The binder covered a surface of the SprT-like domain-containing protein from Bacillales where a short strand and its flanking loops lay beside a helical region. The strand and loops offered arginines, threonines and leucines, while the helices presented glutamates, histidines and some nonpolar side chains.

Target sequence: MDEQEIQRLVEEVSLQYFEVPFLHKAVFNNRLRTTGGRYLLKSHNIELNYRYYEVYGEEELVGIIKHELCHYHLHIAGRGYKHTCPST

Starting minibinder, 94 residues: ESAEELIERILSEIGSPALIQSIVEAVAASRPASSQEAVKLVSDLLADAADRLMAQVPESEMTDEVRRRLMFKESDVEFEIIHLLAENYGIFND

The predicted pose of the binder on its target:
Amino acid sequence: MDEQEIQRLVEEVSLQYFEVPFLHKAVFNNRLRTTGGRYLLKSHNIELNYRYYEVYGEEELVGIIKHELCHYHLHIAGRGYKHTCPST
Amino acid sequence: ESAEELIERILSEIGSPALIQSIVEAVAASRPASSQEAVKLVSDLLADAADRLMAQVPESEMTDEVRRRLMFKESDVEFEIIHLLAENYGIFND
């Protein structure tokens, strides 16, 4: 899976699951240690752990994408940071 | 303590206010020179704390579902720490 494919997948999940477009960038980051992904506060970009995709496959990656999109949409909406995001 | 009670306790400890505040204070006290340095320290401190807590879980209980719950908890905790650093110290993860 390359950078263009991950960008499209995140955009698709955002529209299908949240019914709101994802307007920023999704990239893989090899420096992620134990988390499946990370949301960046200034850029609004999402980073994903390629190792989780390699080891567990696309279905697990989609779950991680949903989780980080929850952070993204909460932050964009100004709803704060103490909410637990659903794992599904 | 049942296996599920152990998992719930570990999830609660990873997300505990005490742990979160200790990491926020340690990162702020380090006076990071860049967002990259701050993010690395948050990541390292949280991963080390999570590893210590997860060491209590028997391998037989480390199912894929449990790993997902732990991973997502760590992501939520990191999200909260980064918000607190941004709000209270102007320290961003990018």

Helix 3 of the binder faced the target's Arg33, Thr34 and Arg38. Helix 4 ran from target Glu60 past His67 and His71 to Leu41 and Tyr81, and the binder's tail reached target Lys42. All structures and effects on binding were computed with a model, and none was measured. Each variant was compared with the parent, meaning the best design up to that point, and its substitutions were kept only if it came out ahead.

The first variant put glutamate in place of Asp51, a helix 3 residue with no steady target contact. Predicted affinity increased, and the variant became the parent. Glu51 formed a salt bridge with target Arg33 and rested against Thr34, probably because the extra methylene brought its carboxylate within reach.

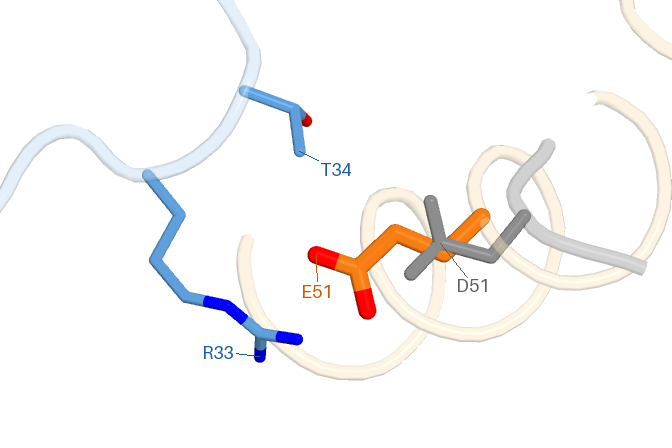
Glutamate in place of Asp51, with the old side chain gray, the new one orange, and target Arg33 and Thr34 blue. Here and below, any dashes link polar atoms that lie close in one sampled model; the text goes by what most predictions agree on, which may be fewer bonds.

On helix 4, aspartate in place of Glu74 was paired with valine in place of Asp76. Glu74 had hydrogen-bonded to target Thr34, and Asp76 to target His67 and His71. Computed binding went down sharply. The model could not place this binder reliably, so its contacts were unknown, although valine could not have kept the histidine bonds.

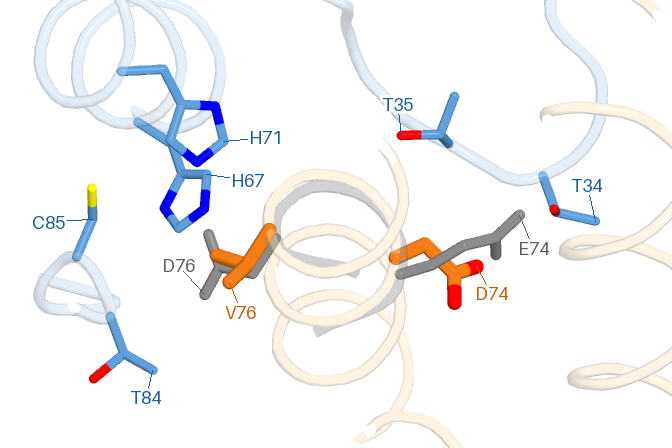
Valine in place of Asp76 and aspartate in place of Glu74, laid onto the parent's pose near target Thr34, His67 and His71.

Leucine in place of Glu74, the partner of target Thr34, came with tryptophan in place of Asp94, which had touched target Leu40 and hydrogen-bonded to target Lys42 and Ser43. The pair was predicted to be strongly deleterious. No dependable complex emerged, and either exchange of an acid for a hydrophobic side chain could have been responsible.

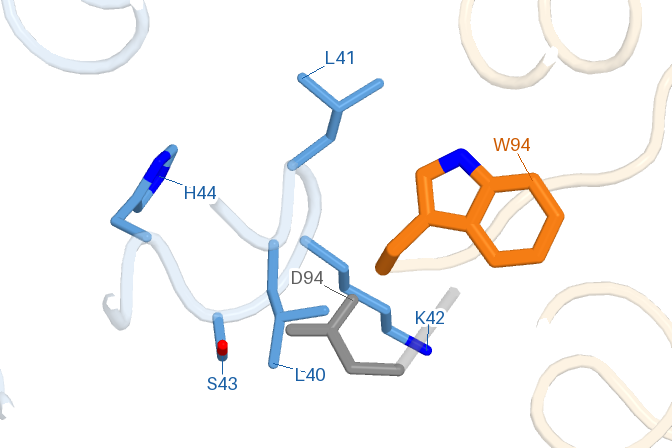
Tryptophan in place of Asp94, near target Leu40, Lys42 and Ser43.

Another variant carried alanine in place of Val39, which had grazed target Arg38, and serine in place of Ile82, which had leaned on target Leu41. It came out ahead in the prediction and became the parent. Ala39 made a backbone hydrogen bond with target Arg38, and Ser82 still met Leu41, although binder Ser43 and Arg67 lost contacts. Smaller side chains may have let the helices settle differently, but neither substitution was tested alone.

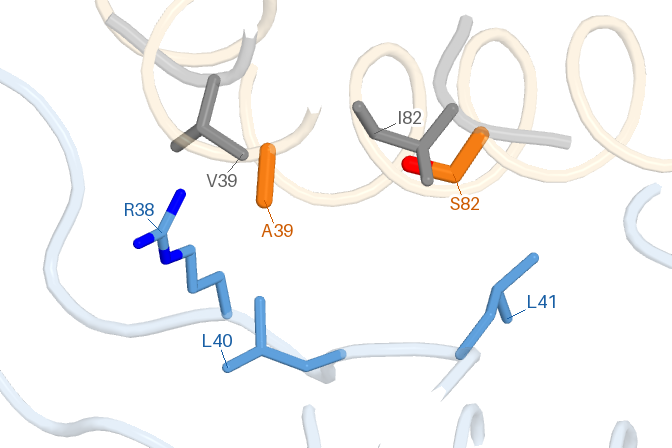
Serine in place of Ile82 and alanine in place of Val39, with target Arg38, Leu40 and Leu41.

Alanine was then tried in place of Asp48, a helix 3 residue salt-bridged to target Arg33. Predicted affinity decreased greatly. Ala48 made no lasting contact, and little else shifted. This single substitution suggested that the carboxylate mattered even with other binder acids near the same arginine.

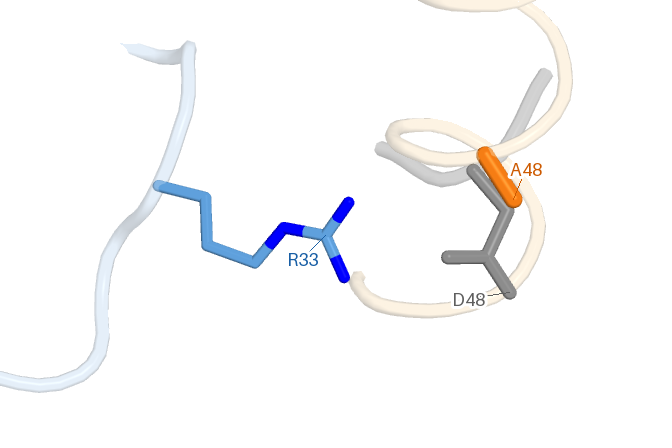
Alanine in place of Asp48, beside target Arg33.

Asparagine in place of Ser75 was combined with leucine in place of Ser82. The first serine had hydrogen-bonded to target Glu68, and the second had touched target Leu41. This variant fell far behind in the prediction, with no trustworthy binding geometry. Crowding at position 75 was a plausible cause, though the leucine could not be excluded.

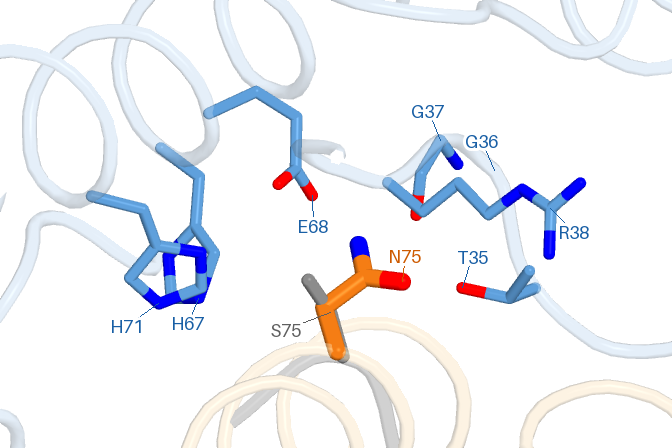
Asparagine in place of Ser75, laid onto the parent's pose near target Gly36, His67, Glu68 and His71.

The next variant had glutamine in place of Asp48, tyrosine in place of Met71, tryptophan in place of His83 and glycine in place of Asp94. On the target, Asp48 had paired with Arg33; Met71 had covered Thr35, Gly36, Tyr52 and Ile64; His83 had met Leu41, Gly80 and Tyr81; and Asp94 had brushed Lys42. Computed binding dropped steeply. Tyr71 kept the methionine's partners and Trp83 traded target Leu41 for His75, while Gln48 lost the salt bridge. That loss echoed the alanine result and was a likely contributor.

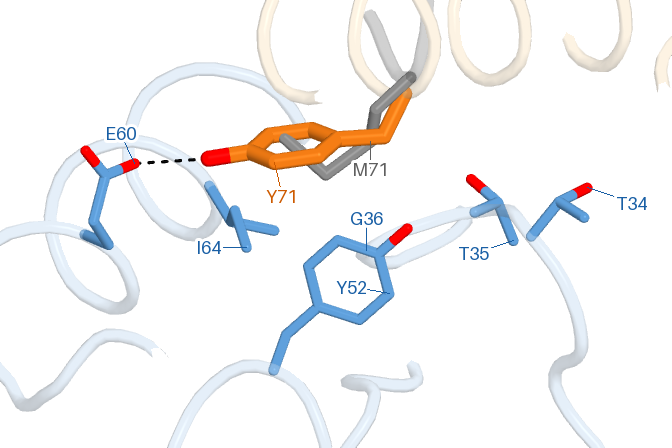
Tyrosine in place of Met71, among target Thr35, Gly36, Tyr52 and Ile64.

Aspartate in place of Ala47 and histidine in place of Ala50 accompanied tryptophan in place of Arg67 and lysine in place of Ser75. Ala47 had rested on target Arg33, Ala50 had no regular partner, Arg67 had skimmed target Tyr56, and Ser75 had bonded to target Glu68. The set was predicted to be highly deleterious, and its placement on the target was uncertain. Every new side chain was larger, so crowding may have outweighed any attraction between opposite charges.

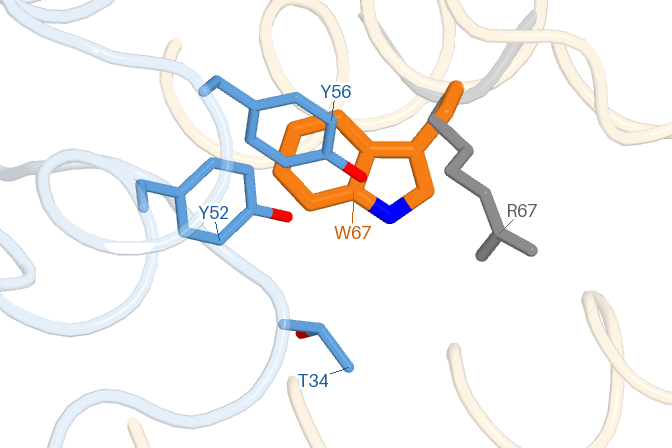
Tryptophan in place of Arg67, laid onto the parent's pose near target Thr34, Tyr52 and Tyr56.

Toward the C-terminus, a variant used asparagine in place of Glu78, tyrosine in place of Phe79, proline in place of Glu87 and glutamate in place of Phe92. Glu78 had salt-bridged to target Arg38, and Phe79 had nestled among target Tyr39, Leu41, His71, Leu74, His75 and Tyr81. Glu87 had just reached target Tyr81, while Phe92 had lain against target Leu41 and Lys42. Predicted affinity decreased. Tyr79 and Glu92 gained hydrogen bonds to the target backbone, but the salt bridge vanished and the ring at 79 lost target Leu74 and His75. Proline may also have strained the helix.

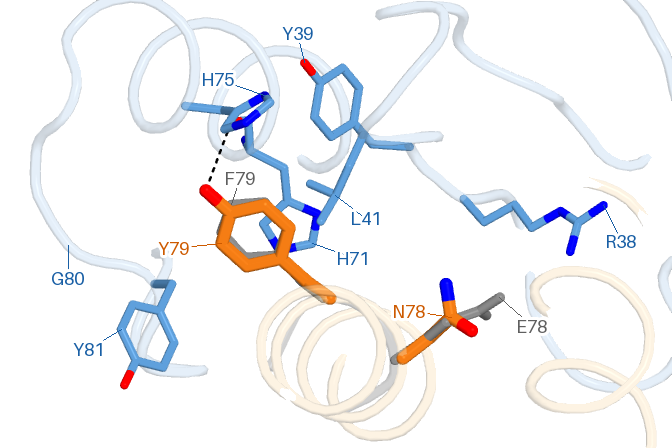
Tyrosine in place of Phe79 and asparagine in place of Glu78, with target Arg38, Tyr39, Leu41 and His71.

Leucine in place of Ile14, aspartate in place of Lys40, threonine in place of Glu74 and leucine in place of His83 were tested together. Ile14 had no steady target partner, and Lys40 had grazed target Arg38. Glu74 had contacted target Thr34 and Thr35, and His83 had touched target Leu41, Gly80 and Tyr81. Computed binding went up, making this the new parent. Asp40 formed a salt bridge with target Arg38, which regained its bond to binder Ser43 but lost its bridge to Glu78. Thr74 sat against target Thr35, and Leu83 against Leu41. Reversing a positive charge beside an arginine plausibly helped, though its share was not isolated.

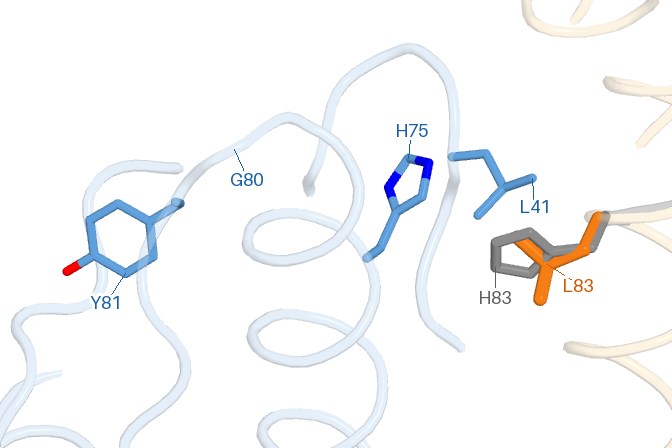
Leucine in place of His83, near target Leu41, His75, Gly80 and Tyr81.

Tryptophan in place of Ser35 and valine in place of Ala39 were joined by serine in place of Glu78 and tyrosine in place of Phe79. Ser35 had touched target Lys42, Ala39 and Glu78 had engaged target Arg38, and Phe79 had contacted target Tyr39, Leu41, His71 and His75. The variant came out behind in the prediction. Trp35 added contact with target Leu41 and Tyr79 kept its neighbors, but Val39 lost the backbone bond and Ser78 had no stable partner. A looser hold on target Arg38 was one possible explanation.

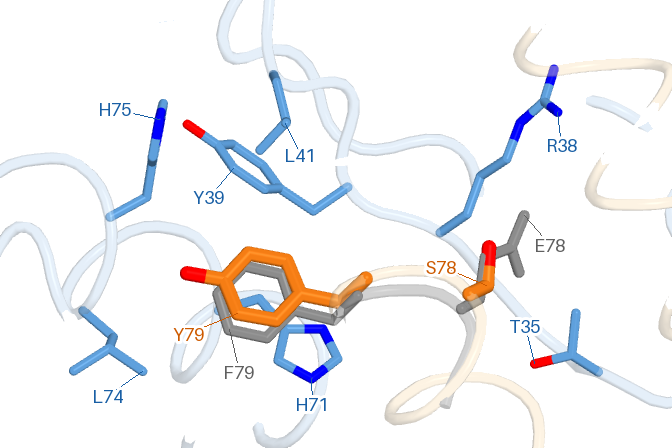
Tyrosine in place of Phe79 and serine in place of Glu78, with target Arg38, Tyr39, Leu41 and His71.

Tyrosine in place of Arg68 changed a helix 4 residue that had formed a salt bridge with target Glu60. It was predicted to be neutral, so the parent stood. Tyr68 lay against the same glutamate and hydrogen-bonded to it, apparently compensating for the charge pair.

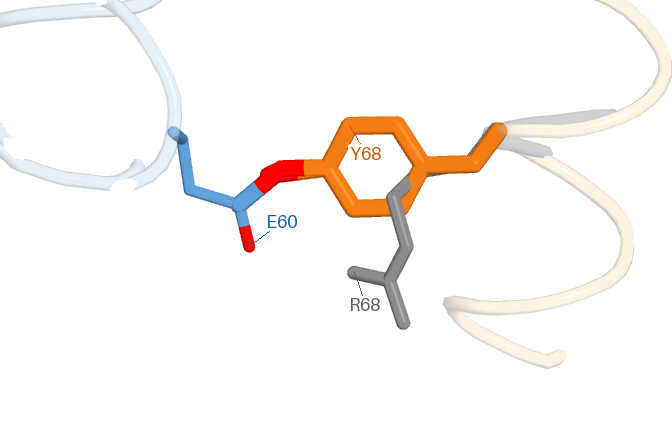
Tyrosine in place of Arg68, beside target Glu60.

Next came glutamate in place of Ala50, which had touched target Thr34, and histidine in place of Asp76, the hydrogen-bond partner of target His67 and His71. Computed binding went down. Glu50 gained a hydrogen bond to target Thr34, but His76 only brushed the histidines, and binder Glu51 and Thr74 lost packing. A compact carboxylate probably suited the histidine pair better than another ring did.

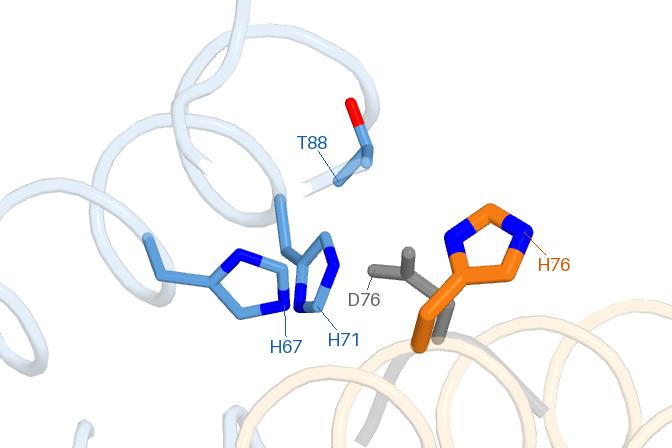
Histidine in place of Asp76, near target His67 and His71.

A further variant had glycine in place of Ala39, methionine in place of Ser43, glutamate in place of Asp76 and valine in place of Phe79. Ala39 and Ser43 had bonded to target Arg38, Asp76 had bonded to target His67 and His71, and Phe79 had spanned the target patch around Tyr39 and Leu41. A large decrease in predicted affinity followed. Gly39 kept its backbone bond and Met43 lay against target Arg31 and Arg38, but binder Asp40 lost its salt bridge. Glu76 made only glancing contacts and Val79 reached only target His71, suggesting that the acid was too long and the valine too small.

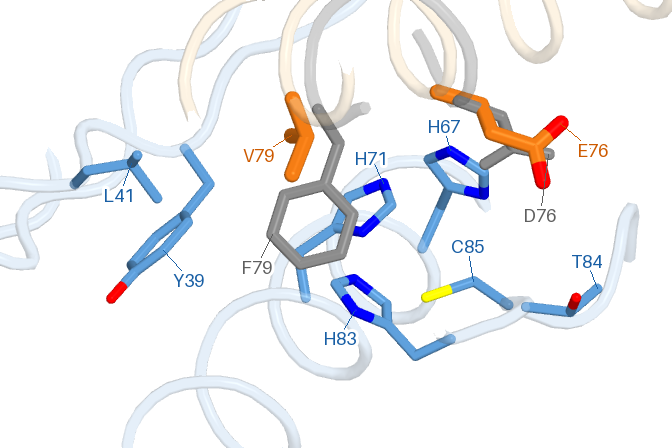
Valine in place of Phe79 and glutamate in place of Asp76, with target Tyr39, Leu41, His67 and His71.

Tyrosine in place of Asp40 and lysine in place of Glu51 were combined with leucine in place of Phe79 and tyrosine in place of Phe92. The acids had paired with target Arg38 and Arg33, respectively. Both phenylalanines had touched target Leu41, with Phe79 also meeting Tyr39, His71 and His75. The prediction put this variant far behind. Tyr40 moved to target Arg31, Tyr92 moved to target Lys42, Lys51 found no partner, and Leu79 lost target Tyr39 and His75. Lost charge pairing and thinner packing probably outweighed new contacts from binder Asn93.

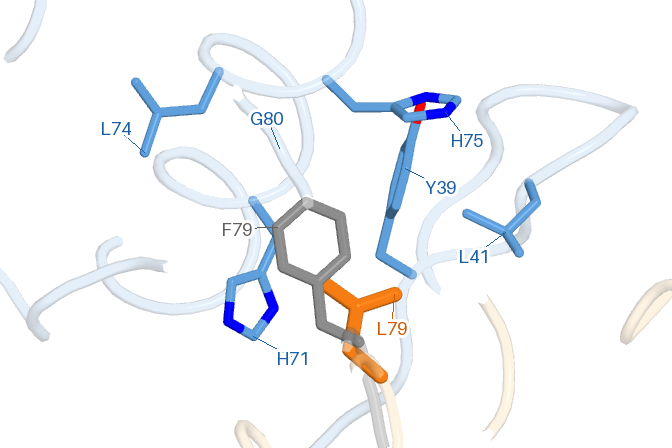
Leucine in place of Phe79, among target Tyr39, Leu41, His71 and His75.

Threonine in place of Val77, which had no steady target contact, accompanied asparagine in place of Glu78, which had rested on target Arg38. Predicted affinity was essentially unchanged, and neither substitution was kept. Neither new residue engaged the target, implying that the Glu78 contact was dispensable in this parent, where Asp40 supplied the salt bridge.

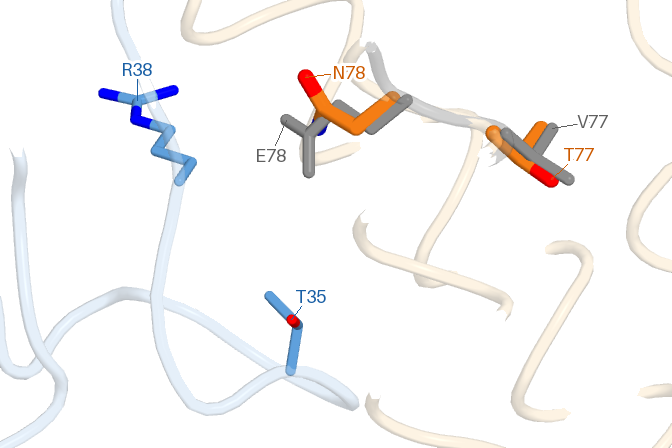
Asparagine in place of Glu78 and threonine in place of Val77, near target Thr35 and Arg38.

Tyrosine in place of Met71 was also tested alone, at a point when the methionine touched target Thr35, Tyr52 and Ile64. Computed binding stayed about level, and the parent was retained. Tyr71 kept target Tyr52 and Ile64 and exchanged the Thr35 contact for a hydrogen bond to target Glu60. The site evidently had room for a ring, so the earlier drop involving Tyr71 more likely arose from its companion substitutions.

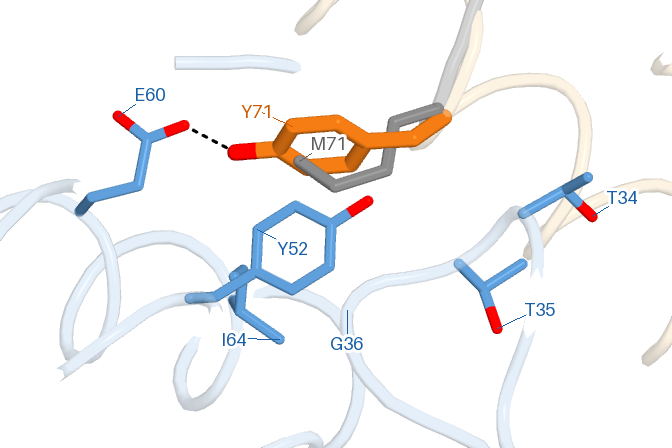
Tyrosine in place of Met71, with target Thr35, Tyr52, Glu60 and Ile64.

The best design overall was this last parent, which came out far ahead of the start in the prediction and had a confidently modelled interface. It carried Leu14, Ala39, Asp40, Glu51, Thr74, Ser82 and Leu83.

Final sequence: ESAEELIERILSELGSPALIQSIVEAVAASRPASSQEAADLVSDLLADAAERLMAQVPESEMTDEVRRRLMFKTSDVEFEISLLLAENYGIFND

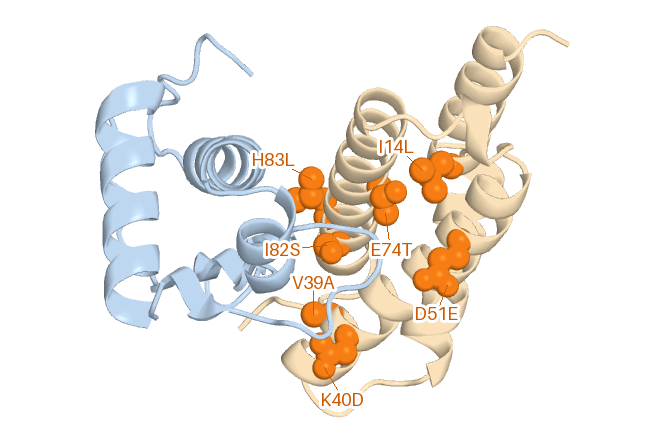
The whole final complex, with the target pale blue, the binder pale orange and side chains that differ from the start as orange spheres.

Taken together, the predictions favored an acidic face on binder helix 3, with Asp44, Asp48 and Glu51 around target Arg33 and Asp40 beside target Arg38. The evidence was cleanest for Asp48 and Glu51, whose positions were each tested alone. On helix 4, they favored a small hydrogen-bonding Ser75 against target Glu68, a short acidic Asp76 against target His67 and His71, and an aromatic Phe79 over target Tyr39 and Leu41, although these preferences rested on combined substitutions. Binder Phe72 supplied nonpolar packing around target Ile64 but was never varied.

The predictions tolerated tyrosine at binder position 68 or 71 and, in the final parent, asparagine at 78. The changes they argued against were removing or reversing the helix 3 acids, enlarging Ser75, replacing Asp76 and shrinking Phe79 to an aliphatic side chain.